Student: The target is a bacterial ParE-like toxin domain-containing protein, and the binder is a nanobody.

Target sequence: MRHFASPSYWECYERLPENIRNIANKNFKLLKTNPSLPSLHLKKVKRYYSVRIGMKYRALGIGIKEGILWFWIGTHSEYDKIISQIG

Starting nanobody: QVQLQESGGGLVQAGSSLRLACAATGSSIRNYTMGWYRQAPGKQRGMVAIIVLLDITLYADSVKGRFTISRDNAKNTVYLQMNSLKPEDTATYYCHAYDLGSDSDDDDENQYWGQGTQVTVSS

A model of the two together, with the target as the first chain:
């Protein structure tokens, strides 16, 4: 499974605290090598994917032909709002 | 089930622009990840551009800065604006829809393709 990040993901990423950016980098390396790790909390509802980034952050992805396109990263509270709107 | 019909292809000189359109019927494009793929003779079909949800986009490296994917919800249509065309862009261009709502194990069952439109760029 391949992983891609959109320009919108990187815009969100650049707004994160440095320590959260480091966790995101680590977790995405783990996704590429061992996506079943329980600590990632990789979830799929239909074609939407989420992973945990530390205690308070989440990333969102969507299914594409080539794999998963990650398009957003931010706080858990923002995540809850987004999920309620698309789901 | 969504049905896709491409238009706007043609023969143009290098440096020219073209705008492809993909008209969708049978379902709203909001329910799909929409994209453009291309295939030259003897080559595999490859991703050109993808658009999803809140106009989130991804482009192949070879077209970044030259091509723009967009959509018009009122017309249920996806566009590919192709600028600064090169002979290497010569291919059949296919519209693609990937079903966001399906829970199938087989990704091929979740995909819909148009018939294709030819783009030929002469030097």
């Amino acid at each position: 499974m391949r992983h891609f990040a959109s320009p919108s993901y990187w815009e969100c990423y650049e707004r994160l605290p440095e320590n959260i950016r480091n966790i995101a980098n680590k977790n995405f390396k783990l996704l590429k090598t061992n996506p079943s790790l329980p600590s990632l909390h990789l979830k799929k509802v239909k074609r939407y994917y989420s992973v945990r980034i530390g205690m308070k952050y989440r990333a969102l992805g969507i299914g594409i032909k080539e794999g998963i396109l990650w398009f957003w990263i931010g706080t858990h509270s923002e995540y809850d709002k987004i999920i309620s709107q698309i789901g | 089930q969504v049905q896709l019909q491409e238009s706007g292809g043609g023969l143009v000189q290098a440096g020219s622009s073209l705008r492809l359109a993909c008209a969708a019927t049978g379902s709203s494009i909001r329910n799909y990840t929409m994209g453009w793929y291309r295939q030259a003779p003897g080559k595999q079909r490859g991703m050109v551009a993808i658009i999803v949800l809140l106009d989130i986009t991804l482009y192949a490296d070879s077209v970044k800065g030259r091509f723009t994917i967009s959509r018009d919800n009122a017309k249920n249509t996806v566009y590919l604006q192709m600028n600064s065309l090169k002979p290497e862009d010569t291919a059949t261009y296919y519209c693609h829809a990937y079903d966001l709502g399906s829970d199938s194990d087989d990704d091929d069952e979740n995909q819909y393709w148009g018939q294709g439109t030819q783009v030929t760029v002469s030097s």

How does the starting design sit?

Tutor: All the structures and outcomes here are computed, not measured. Numbering runs sequentially along each chain, without an antibody scheme.

The nanobody's CDR2 lays Val52, Leu53, Ile56 and Leu58 across a hydrophobic patch on the target's strands, made of Phe4, Tyr48, Ile62, Leu69 and Phe71. Thr33 in CDR1 hydrogen-bonds to the backbone of target Gly63. The target's Ile64 to Glu66 loop rests among framework and CDR3 side chains, with binder Tyr37 hydrogen-bonding to Glu66. Binder Leu100 reaches target Arg47 and Ile62. Each step alters the nanobody and is compared with the current lead, the best design so far.

Student: The first step is L58P+D103S. Leu58 touches target Phe4 and Leu69, while Asp103 in CDR3 has no steady partner. What happens?

Tutor: Computed binding goes down sharply, and the complex cannot be placed reliably. Proline may both shorten the reach and strain the backbone, though the two substitutions cannot be separated.

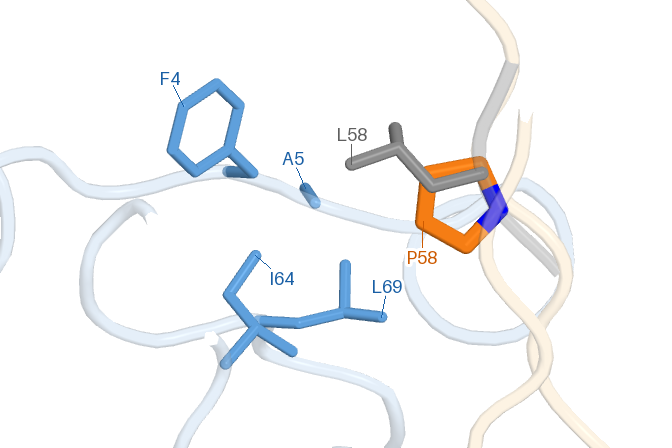
L58P, overlaid on the earlier pose near target Phe4 and Leu69, with the old side chain gray, the new one orange and target residues blue. These views use one predicted model apiece and draw its polar contacts as dashes; the text follows the consensus of the predictions, so the two can differ.

Student: What about I50A? Ile50 in CDR2 lies against target Ile64.

Tutor: Computed binding goes down, with no dependable pose. A lone methyl group probably leaves Ile64 poorly covered.

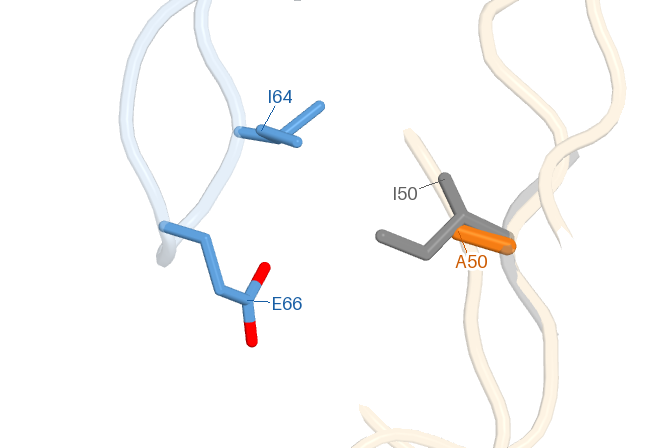
I50A, overlaid on the earlier pose near target Ile64 and Glu66.

Student: In CDR3, Tyr98 spans target Gly63, Ile64 and Lys65, and Leu100 meets Arg47 and Ile62. How does Y98Q+L100I fare?

Tutor: It sends computed binding far down and leaves the pose uncertain. Glutamine lacks the ring's broad face, and isoleucine branches closer to the backbone than leucine. Either could spoil the fit.

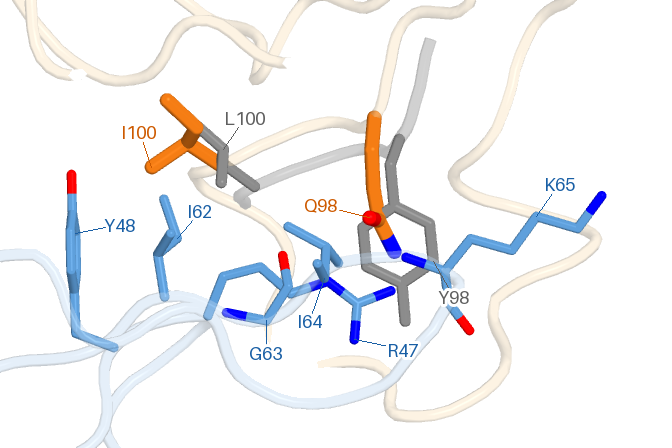
Y98Q+L100I with target Arg47, Tyr48 and Ile62 to Lys65.

Student: And L58V alone, at the contact with target Phe4 and Leu69?

Tutor: Computed binding goes down steeply, without a trustworthy pose. Valine is still hydrophobic, so its shorter reach is the likelier problem.

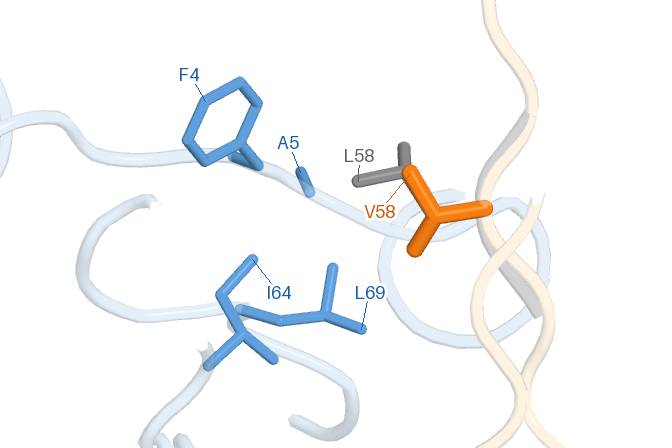
L58V, overlaid on the earlier pose near target Phe4 and Leu69.

Student: Next is V52A+L53I in CDR2. Val52 touches target Ile62, and Leu53 touches Tyr48, Ile62 and Phe71.

Tutor: Computed binding goes up, making this the current lead. Ala52 still reaches Ile62, while Ile53 keeps Tyr48 and Ile62 but leaves Phe71. The backbone of binder Ser102 gains a hydrogen bond to target Lys44. The reshaped pair may let the nanobody settle better, but neither substitution can be credited alone.

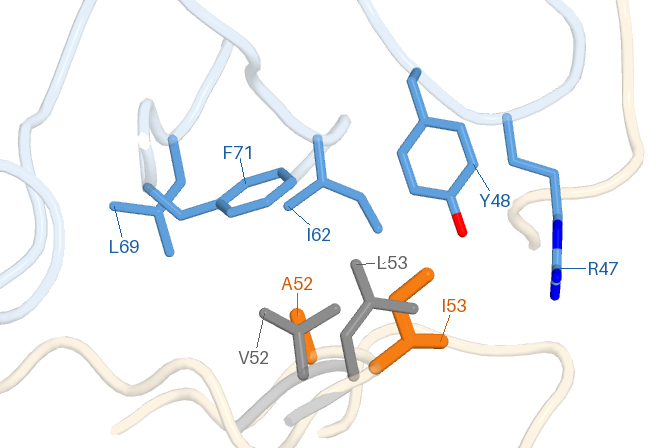
V52A+L53I with target Tyr48, Ile62 and Phe71.

Student: What does I50Y do to the residue beside target Ile64?

Tutor: Computed binding holds about level, so Ile50 stays. Tyr50 keeps the Ile64 contact and hydrogen-bonds to target Glu66. Binder Arg30 and Ile53 gain contacts with target Arg47 and Ile86 respectively, while binder Ile56 loses Leu69. Given the alanine result, covering Ile64 seems to matter more than adding a polar bond.

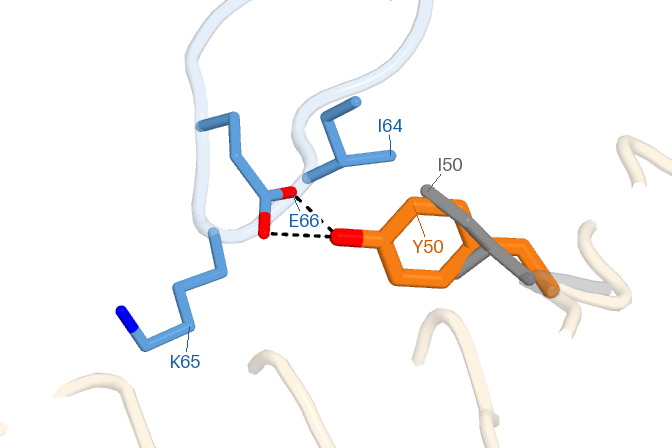
I50Y with target Ile64, Lys65 and Glu66.

Student: Now I56F+L100M. Ile56 rests on target Leu69 and Phe71, and Leu100 on Arg47 and Ile62.

Tutor: There is a large drop in computed binding, and no reliable pose. Both positions remain hydrophobic, which suggests shape matters: the ring may crowd the patch, or flexible methionine may fit less snugly.

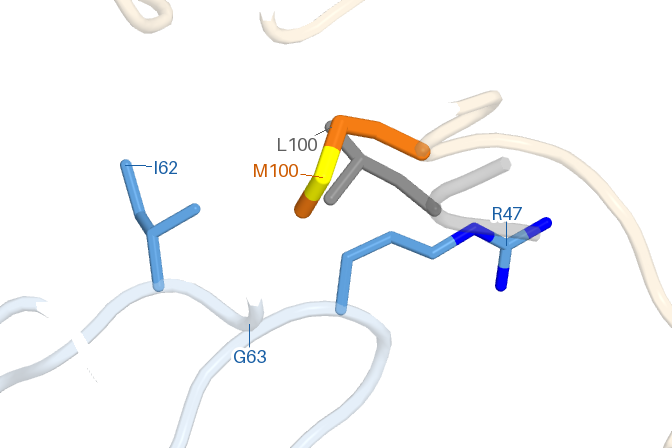
L100M with target Arg47, Ile62 and Gly63.

Student: How about L58Y, again facing target Phe4 and Leu69?

Tutor: Up goes computed binding, and Tyr58 joins the current lead. It keeps both contacts and adds target Ala5. A flat ring probably covers more of this strand surface than leucine, consistent with valine being too short.

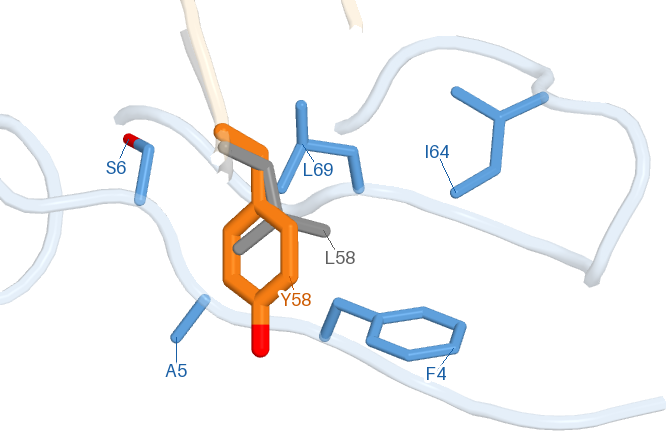
L58Y with target Phe4, Ala5 and Leu69.

Student: Gly101 in CDR3 has no steady contact. What comes of G101N?

Tutor: Computed binding is essentially unchanged, and glycine stays. Asn101 only grazes target Lys46 and Tyr48. Among other small shifts, binder Tyr98 gains a hydrogen bond to target Arg47 while Leu100 loses its contact there, so the changes may cancel.

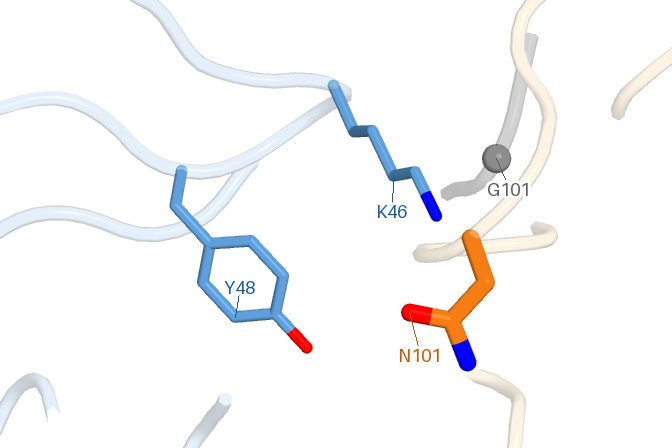
G101N with target Lys46 and Tyr48.

Student: And L54F? Leu54 in CDR2 touches Ile86 on a target helix.

Tutor: Computed binding hardly moves, so Leu54 remains. Phe54 meets target Phe71 instead, apparently trading one hydrophobic contact for another of similar worth.

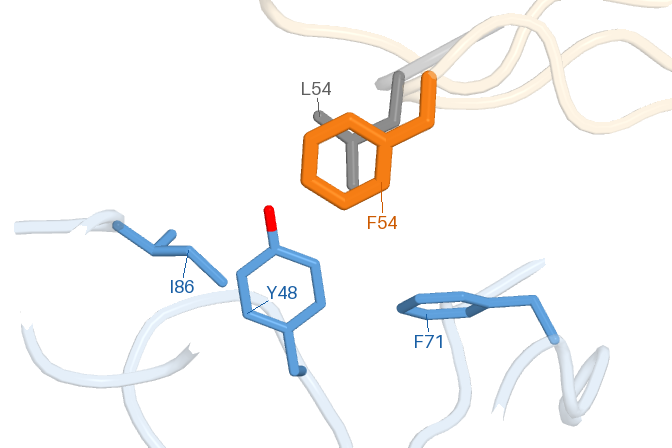
L54F with target Tyr48, Phe71 and Ile86.

Student: Take T33P+I56V. Thr33 bonds to the target's Gly63 backbone and touches Ile64, while Ile56 lies on Phe71.

Tutor: Computed binding goes down. The nanobody shifts, with Pro33 now against target Tyr48 and Ile62 and Val56 still on Phe71. Some new contacts form, but binder Tyr37 loses both Lys65 and Glu66. Proline cannot donate a hydrogen bond to Gly63, which may free the pose to slide, although valine could contribute.

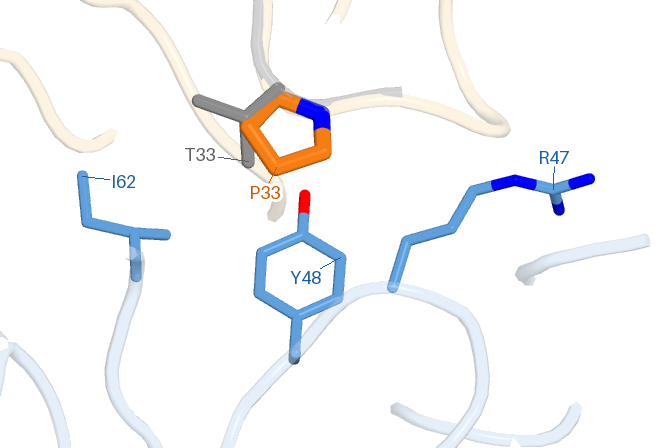
T33P with target Arg47, Tyr48 and Ile62, the old binder overlaid on the new pose.

Student: Tyr58 covers target Phe4, Ala5 and Leu69. What about Y58D?

Tutor: Computed binding falls a long way, and the pose becomes doubtful. Aspartate is short and charged, so it would cover little while being costly to bury against nonpolar residues.

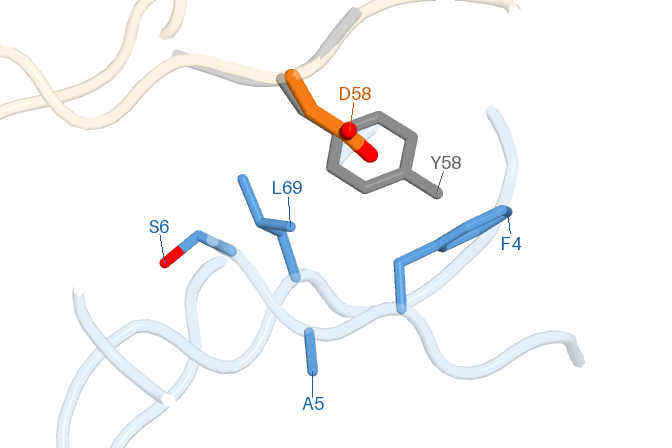
Y58D with target Phe4, Ala5, Ser6 and Leu69.

Student: And I56R, where isoleucine meets target Phe71?

Tutor: That takes computed binding far down, with no convincing placement. Arginine can stack on aromatic rings, but here its length and charge probably clash with a close hydrophobic fit.

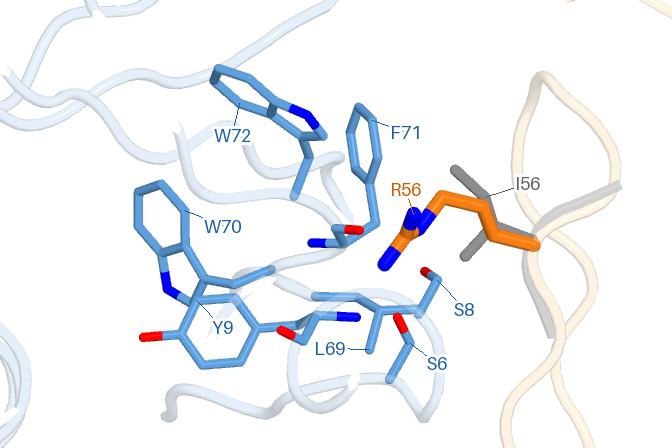
I56R, overlaid on the earlier pose near target Tyr9, Leu69 and Phe71.

Student: His96 in CDR3 lies against target Lys65. How does H96F do?

Tutor: Computed binding goes down. Phe96 still touches Lys65, so the contacts do not explain it. Histidine's smaller, polar ring may simply suit the lysine's surroundings better.

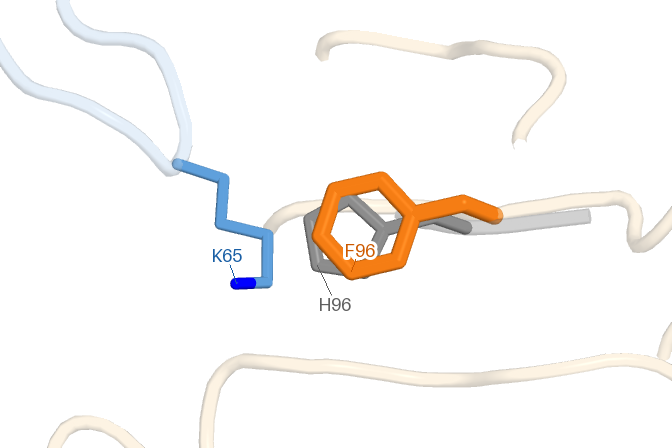
H96F with target Lys65.

Student: Next comes T33S+N110L. Thr33 has its Gly63 hydrogen bond and Ile64 contact on the target, and Asn110 in CDR3 has no steady partner.

Tutor: The pair raises computed binding and becomes the current lead. Ser33 keeps the hydrogen bond but leaves Ile64. Leu110 meets target Arg47, as does binder Tyr98. Binder Leu100 gains a backbone-to-backbone hydrogen bond with Arg47 and touches Tyr48, though it and Ala52 lose Ile62. CDR3 closing around the arginine is a plausible cause, but neither substitution is isolated.

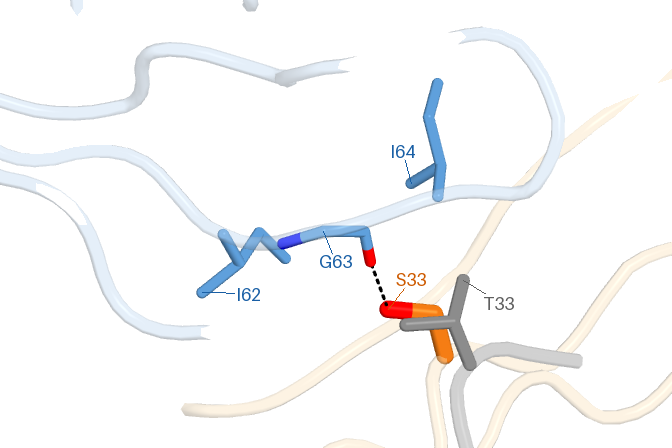
T33S with target Ile62, Gly63 and Ile64.

Student: What about S33W+L110A, replacing the residues that meet target Gly63 and Arg47, respectively?

Tutor: Computed binding goes down heavily, and no pose is dependable. Tryptophan removes the hydroxyl and probably crowds the target backbone, while alanine is likely too short to reach Arg47. Either could be responsible.

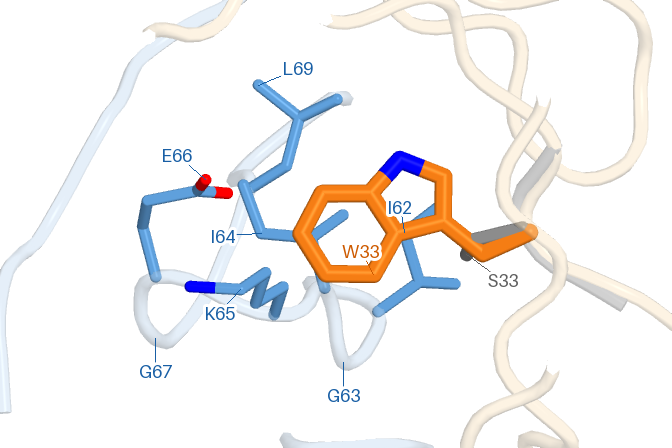
S33W, overlaid on the earlier pose near target Ile62 to Gly67.

Student: Then Y58W, at the ring over target Phe4, Ala5 and Leu69?

Tutor: Computed binding goes down. Trp58 keeps Phe4 and Leu69 but swaps Ala5 for Ile64. Binder Ile50 also picks up Ile64, while Ile56 loses Leu69. The wider ring seems to disturb its neighbors, suggesting an upper limit on useful size.

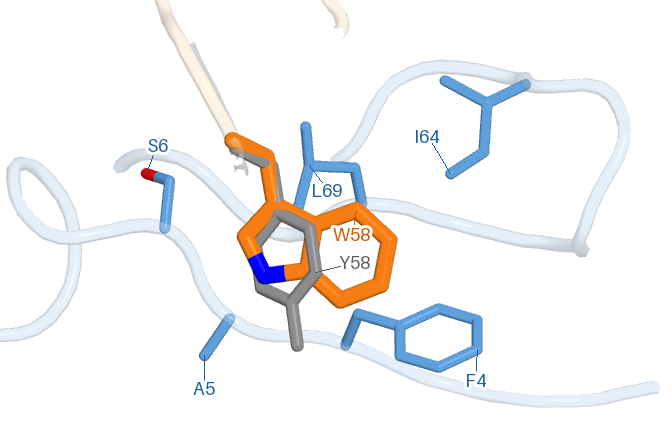
Y58W with target Phe4, Ala5, Ile64 and Leu69.

Student: Thr57 in CDR2 only brushes target Ser6 and Pro7. What does T57I give?

Tutor: Computed binding goes up, and Ile57 enters the current lead. Its own contacts remain just as faint. Binder Leu54 gains target Phe71, and Ile56 takes over Ile62 from Ile53. The effect is probably indirect, through how CDR2 sits.

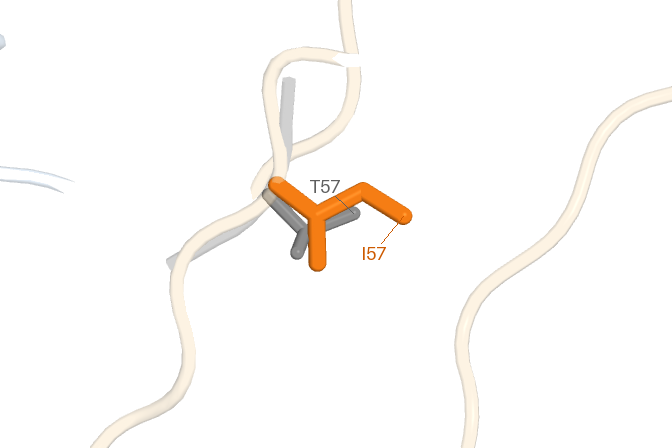
T57I, with no target residue close enough to be drawn.

Student: How about D99A+D103I in CDR3? Asp99 grazes target Arg47, and Asp103 grazes Lys46 and Arg47.

Tutor: Computed binding drops sharply, leaving the pose unresolved. Such light contacts hardly explain that. The aspartates may attract this positive patch from a distance or help shape CDR3, and their roles cannot be separated.

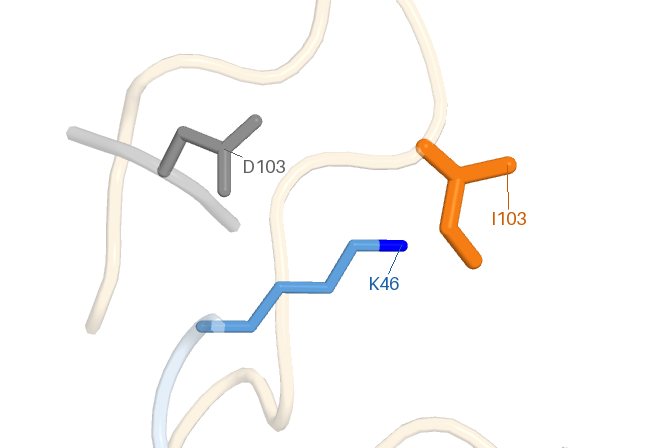
D103I, overlaid on the earlier pose near target Lys46.

Student: Which design comes out best overall?

Tutor: The one carrying T33S+V52A+L53I+T57I+L58Y+N110L. Its computed binding is far above the start's, and its interface is predicted with confidence.

Final nanobody: QVQLQESGGGLVQAGSSLRLACAATGSSIRNYSMGWYRQAPGKQRGMVAIIAILDIIYYADSVKGRFTISRDNAKNTVYLQMNSLKPEDTATYYCHAYDLGSDSDDDDELQYWGQGTQVTVSS

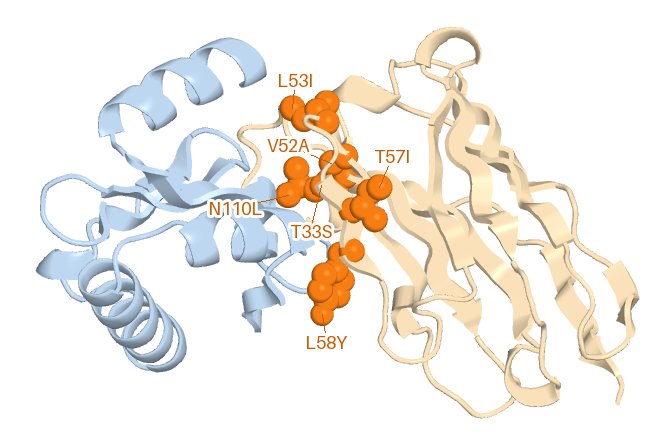
The whole final complex, with the target pale blue, the binder pale orange and side chains that differ from the start as orange spheres.

Student: So what does this target want from a binder?

Tutor: The predictions favor well-fitted hydrophobic cover from CDR2. Binder Tyr58 lies over target Phe4, Ala5 and Leu69, where it outdoes leucine, tryptophan and aspartate. Ile56 covers target Ile62, Leu69 and Phe71, Ile53 meets Tyr48, and Leu54 extends to the helix at Gln85 and Ile86. Isoleucine is preferred to threonine at 57, despite little direct contact.

They also favor a small hydroxyl side chain at binder position 33, bonding to the target's Gly63 backbone. Target Lys65 is held by binder Tyr37, His96, Tyr98, Gln111 and Trp113, with Tyr37 also bonding to Glu66. Target Arg47 is met by binder Tyr98 and Leu110, and by backbone hydrogen bonds from Leu100 and Ser104.

They disfavor charge at binder positions 56 and 58, a short side chain at 50 or 58, and phenylalanine at 96. With less certainty, because the evidence comes from paired substitutions, they argue against proline or tryptophan at 33, altering Tyr98 or Leu100, and removing both Asp99 and Asp103.